# Reading a nanobody interface on an Actinoplanes ATPase domain protein

The target is a histidine kinase/HSP90-like ATPase domain-containing protein from Actinoplanes, possibly just one domain of it. The binder is a nanobody of 126 residues.

Target sequence: MSPLRMLAPPAHTRVLLTWELTSDTDLRVVRDGILRYLVSVSPGPEDPSAGPAVAEAICLVMTELAGNALRHGSPPVVVRLLSDEACYLLDVSDHDVDGVPRQPEPHPDFRAGGRGLRIALSMAEQVCWHVDGDAKHVWATFRRHDVVPPC

Starting nanobody: EVQLVESGGGVVQPGGSLRLSCAASGFRLSFYAMYWYRQAAGIERELIASIEADGTTDYVKSVKGRFTISRDNSENTMYLQMNSLRAEDTGLYYCAKLRDGVPNDADPNDYELFYWGQGTLVTVSS

Folding the sequences together gives this model.
């Protein structure tokens, strides 16, 4: 499929969470950590449109990007969640700086239960990549549910 | 295995200087926020300085202007330059790293959320 657009991420993001991954078994730990964090910082029950959809989308994209980096990239593989006032940013890095990342493709029968990767990718504002030093970063932005400006 | 090894402590007169080192292994120091704590006799460890993955530094008021945190990513080592030392700077100095998945704004007094070194002793004779 098409290569991802090469673009540096927004400059004003702050790191919220970090994991260094060694195998696919770490993906569940990262997913649970992202979900737990985003639930803990979501607005209270009086805003039920918030949090769960964006958190699930971030976790599905994380699983795809980090899983890809573990199988095809060069270690160390690092997952970070960042934010600014408007957006969450998911960053997955590895050290295969020569490989050009391609757009994630949802599996054709990915419509069984829950939110699928296709829906998760539609919620991402951008999915891009860049090289910073000896690391390749694939990153995605997601609008925070209570923030009006686009990412 | 995450390991942190502090060194550079010693005995110094008031007004003197010391440089502490924190050698890290089992992780890349450049990926994480890193922290210096100190513990005077009979009290709890206190956070005194931090350096974020992007190089942003922060200090508590009692050391700001006298202490400088820095790192050398090629040596996987963090430093604390301590100038204009005072008697109240006496104590064990620890470097620390948050465990993976712990939020960067976690309570600095929840010590179980961190990996720790063994500490290096700084004594400022009065």
């Amino acid at each position: 499929m098409s290569p991802l657009r090469m673009l540096a991420p927004p400059a004003h993001t702050r790191v919220l969470l970090t994991w260094e991954l060694t195998s696919d078994t770490d993906l569940r730990v990262v997913r649970d950590g992202i979900l737990r964090y985003l639930v803990s910082v979501s607005p209270g029950p009086e805003d039920p449109s918030a949090g769960p959809a964006v958190a699930e989308a971030i976790c599905l994209v994380m699983t795809e990007l980090a899983g890809n980096a573990l199988r095809h990239g060069s270690p160390p593989v690092v997952v970070r969640l960042l934010s600014d006032e408007a957006c969450y940013l998911l960053d997955v890095s590895d050290h295969d700086v020569d490989g050009v990342p391609r757009q994630p493709e949802p599996h054709p029968d990915f419509r069984a239960g829950g939110r699928g990767l296709r829906i998760a990718l539609s919620m991402a504002e951008q999915v891009c990549w860049h090289v910073d030093g000896d690391a390749k970063h694939v990153w995605a932005t997601f609008r925070r549910h209570d923030v009006v400006p686009p990412c | 295995e995450v390991q942190l090894v502090e060194s550079g402590g010693g005995v110094v007169q008031p007004g003197g200087s010391l440089r502490l080192s924190c050698a890290a292994s089992g992780f890349r120091l450049s990926f994480y926020a890193m922290y210096w704590y100190r513990q005077a006799a009979g009290i709890e460890r206190e956070l005194i300085a931090s350096i974020e993955a992007d190089g942003t530094t922060d200090y508590v008021k009692s050391v700001k202007g006298r202490f400088t945190i820095s790192r050398d990513n090629s040596e996987n080592t963090m430093y604390l330059q301590m100038n204009s030392l005072r008697a109240e700077d006496t104590g064990l100095y620890y470097c620390a790293k948050l465990r993976d998945g712990v939020p960067n704004d976690a309570d600095p007094n929840d010590y179980e959320l961190f990996y720790w070194g063994q500490g290096t002793l700084v004594t400022v004779s009065s």

Every structure and outcome here is computed, and none rests on a binding measurement. Residues are numbered sequentially along each chain, not by an antibody scheme.

The starting design sits on the target through two loops, CDR1 and CDR3. In CDR1, R28 and F31 rest against the target's P76 and H95, while Y32 touches its T18. In CDR3, D100, G101, P103 and N104 follow the target strand running from V15 to E20.

Each variant is compared with the reference, meaning the best design so far. Initially, that is the starting nanobody.

## F31W

The binder's F31 lies against the target's P76, V78 and H95, and its backbone hydrogen-bonds to R80. Changing it to tryptophan leaves predicted affinity about the same, so the reference stays.

W31 keeps those contacts and also leans on R80, while the binder's R28 loses touch with P76. The gain and loss may cancel.

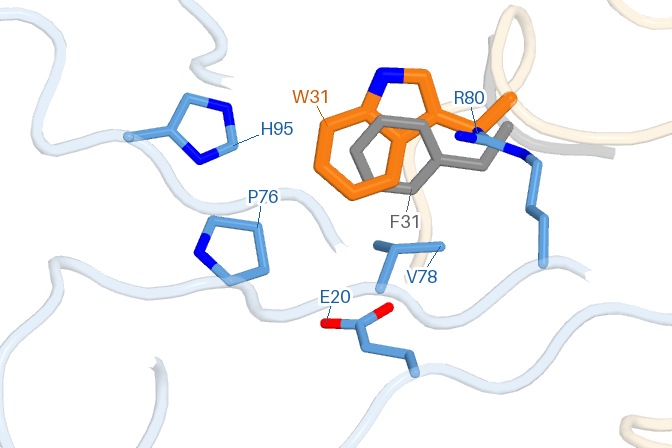
F31W near target P76, V78, R80 and H95, with the old side chain gray, the new one orange and target residues blue. These views use one predicted model apiece and draw its polar contacts as dashes; only those that persist from model to model count as bonds in the text.

## P103V

Valine replaces the binder's P103, which nestles against the target's L17 and the helix residue Y37. The predicted effect is negative.

The variant has no reliable pose from which to read contacts. Valine is similar in size and also hydrophobic, so the loss may reflect proline's particular shape or its restraint on the backbone.

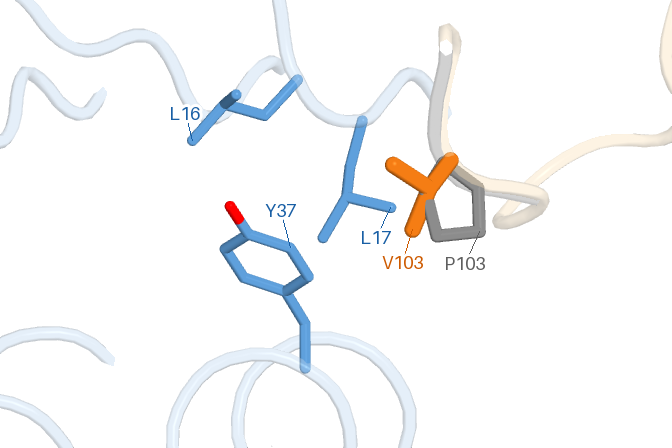
P103V beside target L16, L17 and Y37.

## G101V

The binder's G101 makes a backbone-to-backbone hydrogen bond with the target's T18. With valine here, predicted affinity is much lower.

The binding geometry becomes uncertain. Glycine has no side chain and adopts backbone angles that other residues resist, and either property may let it approach the strand closely.

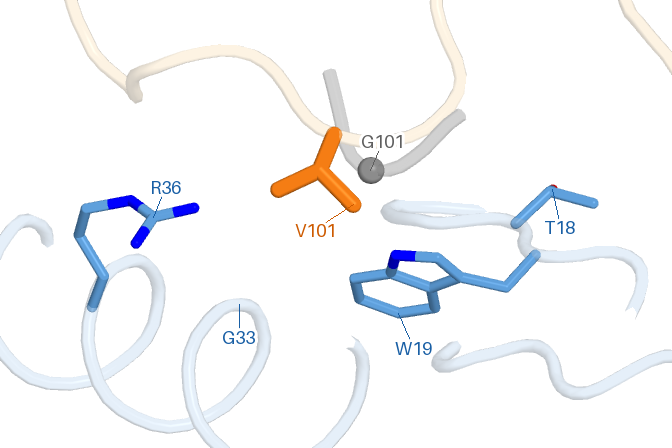
G101V laid onto the reference pose, near target T18, W19, G33 and R36.

## P103F

This variant puts phenylalanine in place of the binder proline that touches the target's L17 and Y37. The modelled interface deteriorates sharply.

No dependable pose emerges. Phenylalanine costs more than valine does, which suggests that extra bulk compounds the loss of the proline ring.

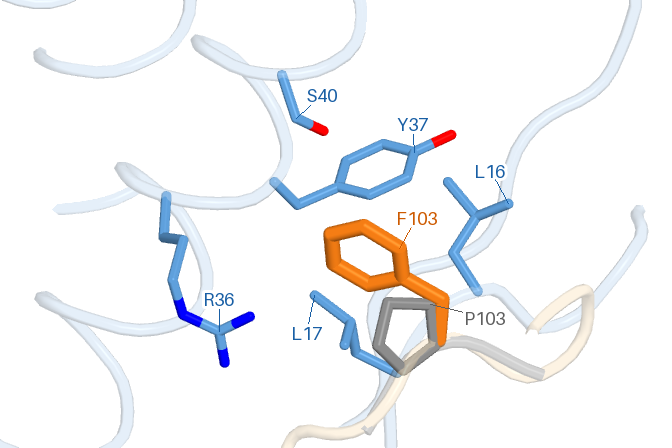
P103F with target L17, R36, Y37 and S40.

## R28N and G101F

The binder's R28 touches the target's P76, hydrogen-bonds to H95 and forms a salt bridge with D134. It becomes asparagine, while G101, the partner of target T18, becomes phenylalanine. Together they have a strongly negative predicted effect.

The nanobody cannot be placed with confidence. Given G101V, losing glycine could be enough to explain this, and the effect of R28N remains unknown.

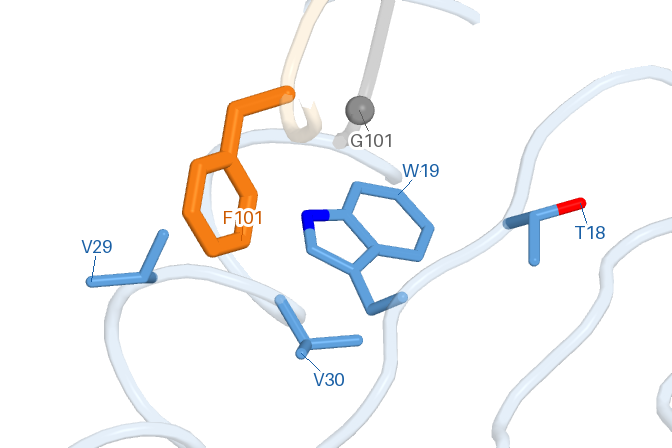
G101F overlaid on the reference pose, with target T18, W19, V29 and V30.

## Y32N and D100A

The binder's Y32 rests on the target's T18, and D100 lies against target W19 while hydrogen-bonding to the backbone of E20. With asparagine and alanine in their respective places, predicted affinity is far lower.

The pose is too uncertain to show new contacts. Alanine cannot make aspartate's side-chain hydrogen bond, a plausible cost, though this variant does not separate the two changes.

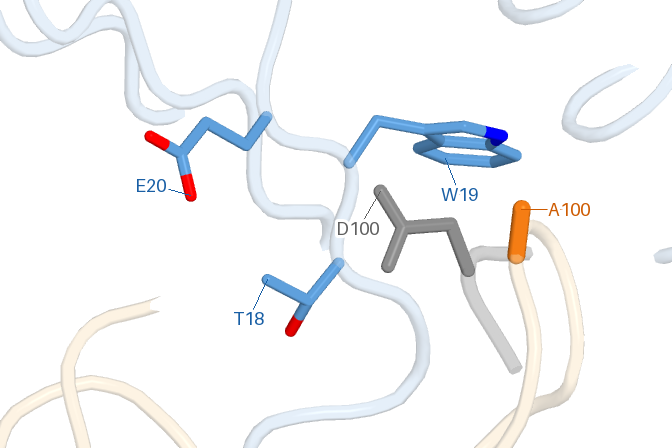
D100A laid onto the reference pose, beside target T18, W19 and E20.

## Y32S

Here the binder's Y32 alone changes, trading the ring that touches target T18 for a small serine. The predicted effect is roughly neutral, and the starting design remains the reference.

S32 makes no lasting target contact, while the backbone of the binder's R28 gains a hydrogen bond to target E20. Either tyrosine contributes little or the new bond compensates.

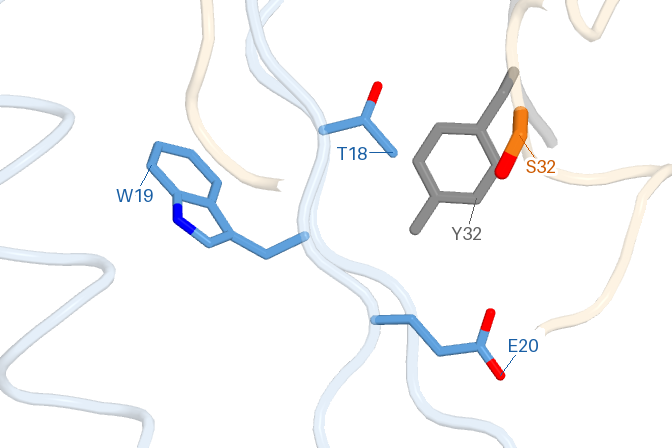
Y32S near target T18, W19 and E20.

## Y32R

The same binder tyrosine, next to target T18, now becomes arginine. The modelled interface improves, and this variant becomes the reference.

R32 keeps the T18 contact and adds a salt bridge with the target's E20. Elsewhere in the binder, N104 settles against target L16, and R28 exchanges its hydrogen bond to H95 for a backbone bond to E20. Arginine probably suits the site because its long stem can pack while its charged tip reaches the glutamate.

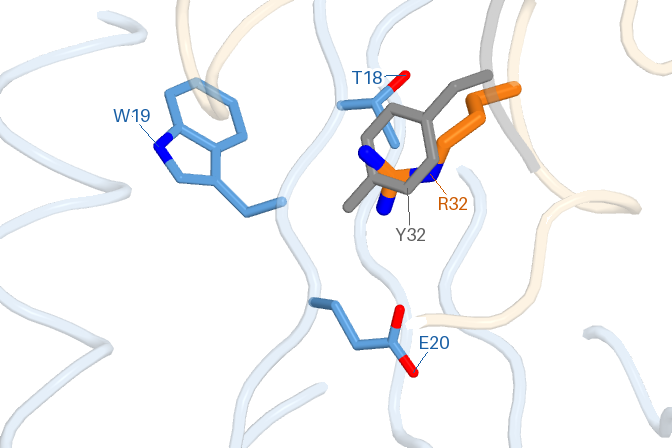
Y32R with target T18, W19 and E20.

## D100Q

With R32 carried forward, the longer, neutral glutamine replaces the binder's D100, which contacts target W19 and the E20 backbone. Predicted affinity is much lower.

Yet Q100 keeps both interactions and adds packing and another hydrogen bond with E20. The binder's R32 also packs against E20 and its K97 forms a salt bridge there, while R28 loses its backbone bond to that residue. These contacts do not explain the large drop. Aspartate's charge or shorter reach may matter.

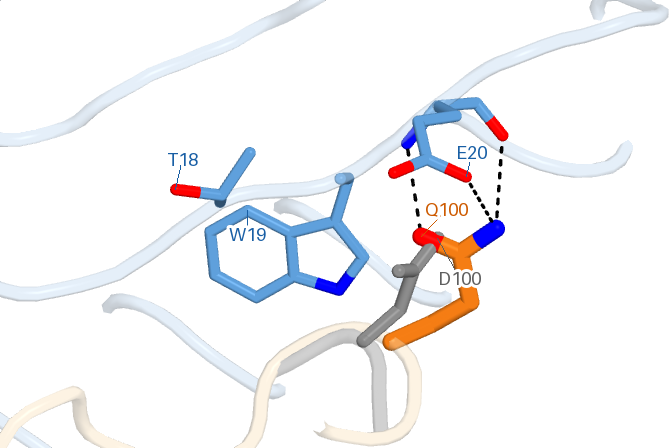
D100Q beside target T18, W19 and E20.

## P103N and N104P

The binder's P103 touches target L17 and Y37, while N104 packs and hydrogen-bonds with V15 and L16. Swapping the proline and asparagine has a large negative predicted effect.

There is no trustworthy pose. Proline lacks a backbone NH, so at 104 it could disrupt the backbone pairing with L16, but its removal from 103 may also be responsible.

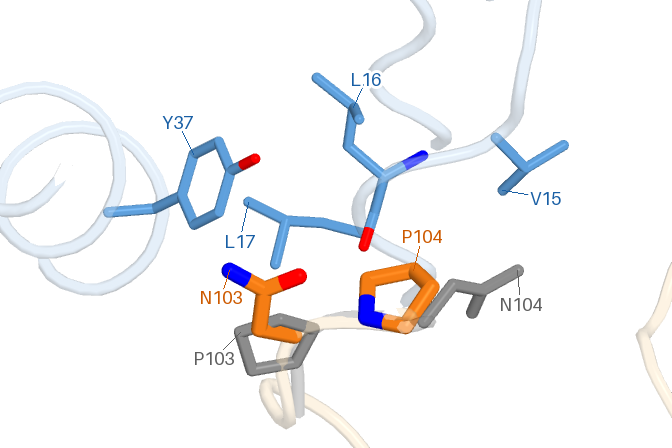
P103N and N104P overlaid on the reference pose, with target V15, L16, L17 and Y37.

## F31Y and G101Y

In the current reference, the binder's F31 touches target V78, H95 and A135, and G101 still bonds to T18. When both become tyrosine, the modelled interface deteriorates severely.

The nanobody's placement is unresolved. The result fits the idea that position 101 has no room for a side chain, although F31Y cannot be judged separately.

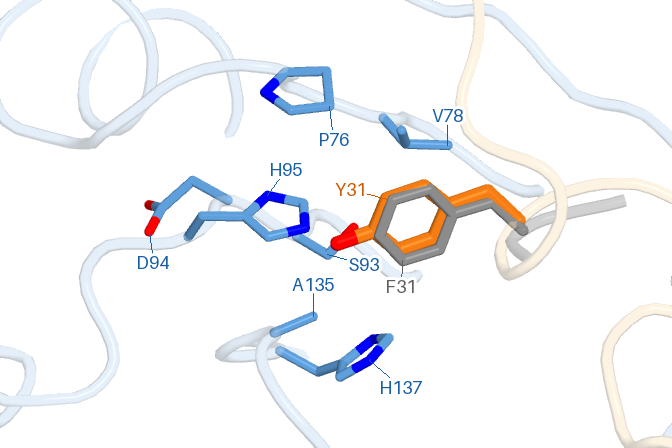
F31Y laid onto the reference pose, among target P76, V78, H95 and A135.

## G101V with R32 in place

Valine again replaces the binder glycine that pairs with target T18, this time in the reference carrying R32. Predicted affinity is far lower.

As before, no reliable pose appears. The gain in CDR1 apparently cannot offset a disturbance where CDR3 meets the strand.

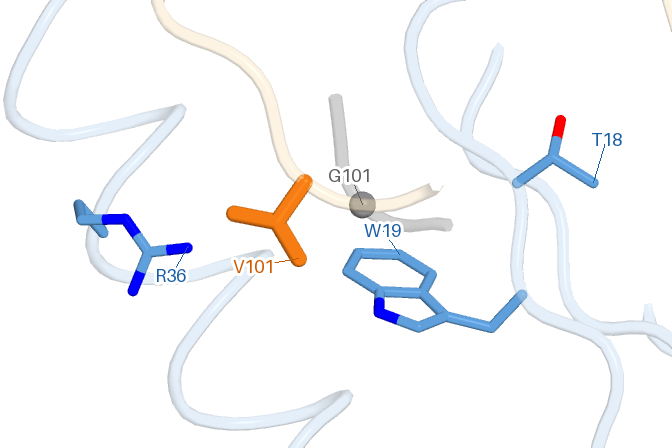
G101V overlaid on the reference pose, near target T18, W19 and R36.

## F27L and F31V

Two binder phenylalanines shrink. F27, which only grazes target E20, becomes leucine, and F31, against V78, H95 and A135, becomes valine. The predicted effect is strongly negative.

L27 still just brushes E20. V31 touches V78 and makes a backbone hydrogen bond to target R80, but no longer reaches H95 or A135. Lost aromatic packing is a likely cause, though F27L could also alter the loop's shape.

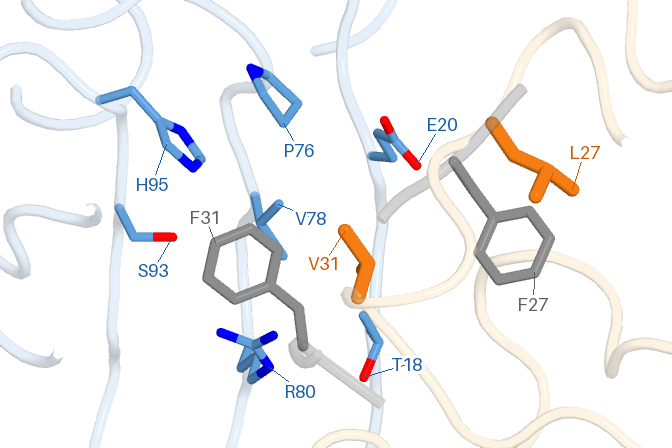
F27L and F31V with target E20, V78, R80 and H95.

## R28T and R32W

In the reference, the binder's R28 touches target P76 and bonds to E20 through its backbone, while R32 rests on T18 and pairs with E20's charge. They become threonine and tryptophan, respectively. Predicted affinity is higher, and both changes enter the reference.

T28 keeps the backbone bond and adds a side-chain hydrogen bond to E20. W32 spreads across the target's T18, W19 and E20, also hydrogen-bonding to E20. The binder's F31 regains its P76 contact and backbone bond to R80. Broader packing and new hydrogen bonds seem to outweigh the lost salt bridge, but neither change can be credited alone.

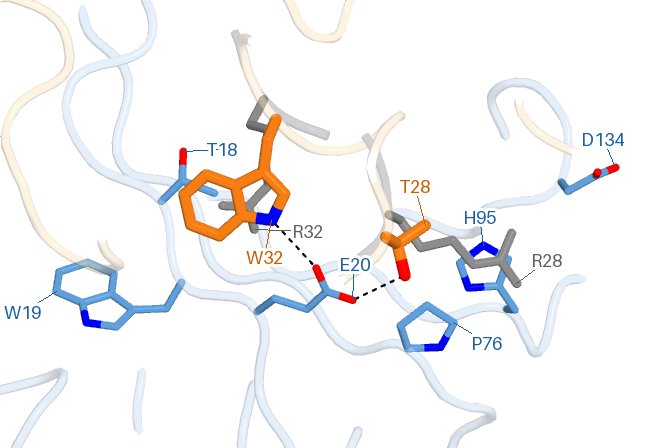
R28T and R32W near target T18, W19, E20 and P76.

## S30K

The binder's S30, which has no consistent contact with the target, becomes lysine. The modelled interface improves, making this variant the reference.

K30 forms a salt bridge with the target's D134, the loop residue that R28 engages in the starting design. Lysine likely supplies the reach and positive charge that serine lacks.

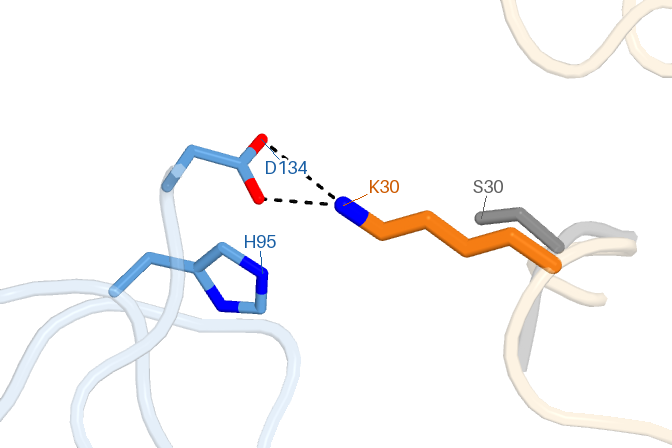
S30K beside target H95 and D134.

## The resulting design

The best design overall carries R28T, S30K and Y32W, with CDR3 unchanged. Its predicted affinity is much higher than the starting nanobody's, and its interface is modelled with confidence.

Final nanobody: EVQLVESGGGVVQPGGSLRLSCAASGFTLKFWAMYWYRQAAGIERELIASIEADGTTDYVKSVKGRFTISRDNSENTMYLQMNSLRAEDTGLYYCAKLRDGVPNDADPNDYELFYWGQGTLVTVSS

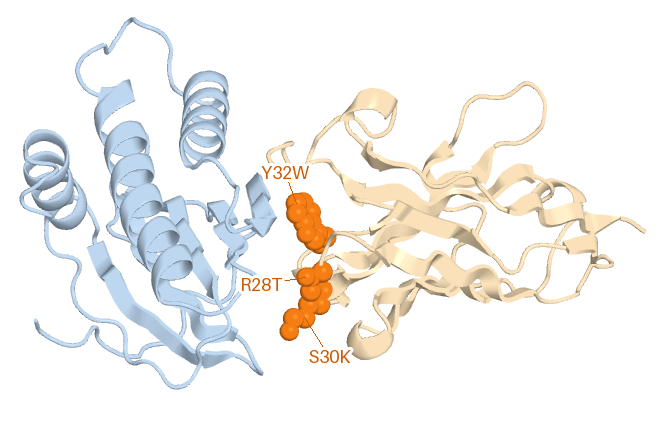
The whole final complex, with the target pale blue, the binder pale orange and side chains that differ from the start as orange spheres.

## What this target wants from a binder

Along the target's V15 to E20 strand, the predictions favor a CDR3 that pairs backbone to backbone. That means aspartate at binder position 100 beside target W19, glycine at 101 against T18, proline at 103 on L17 and Y37, and probably asparagine at 104 along V15 and L16.

CDR1 allows more variety. The predictions favor a large aromatic at 31 over the target's P76, V78 and H95, and lysine at 30 for D134. Target E20 is well served by arginine at 32, and better still by tryptophan there combined with threonine at 28.

The changes to avoid, by these predictions, are a bulky or branched side chain at 101, replacing P103 or D100, and shrinking F27 and F31 together. As D100Q shows, added contacts alone do not guarantee higher predicted affinity.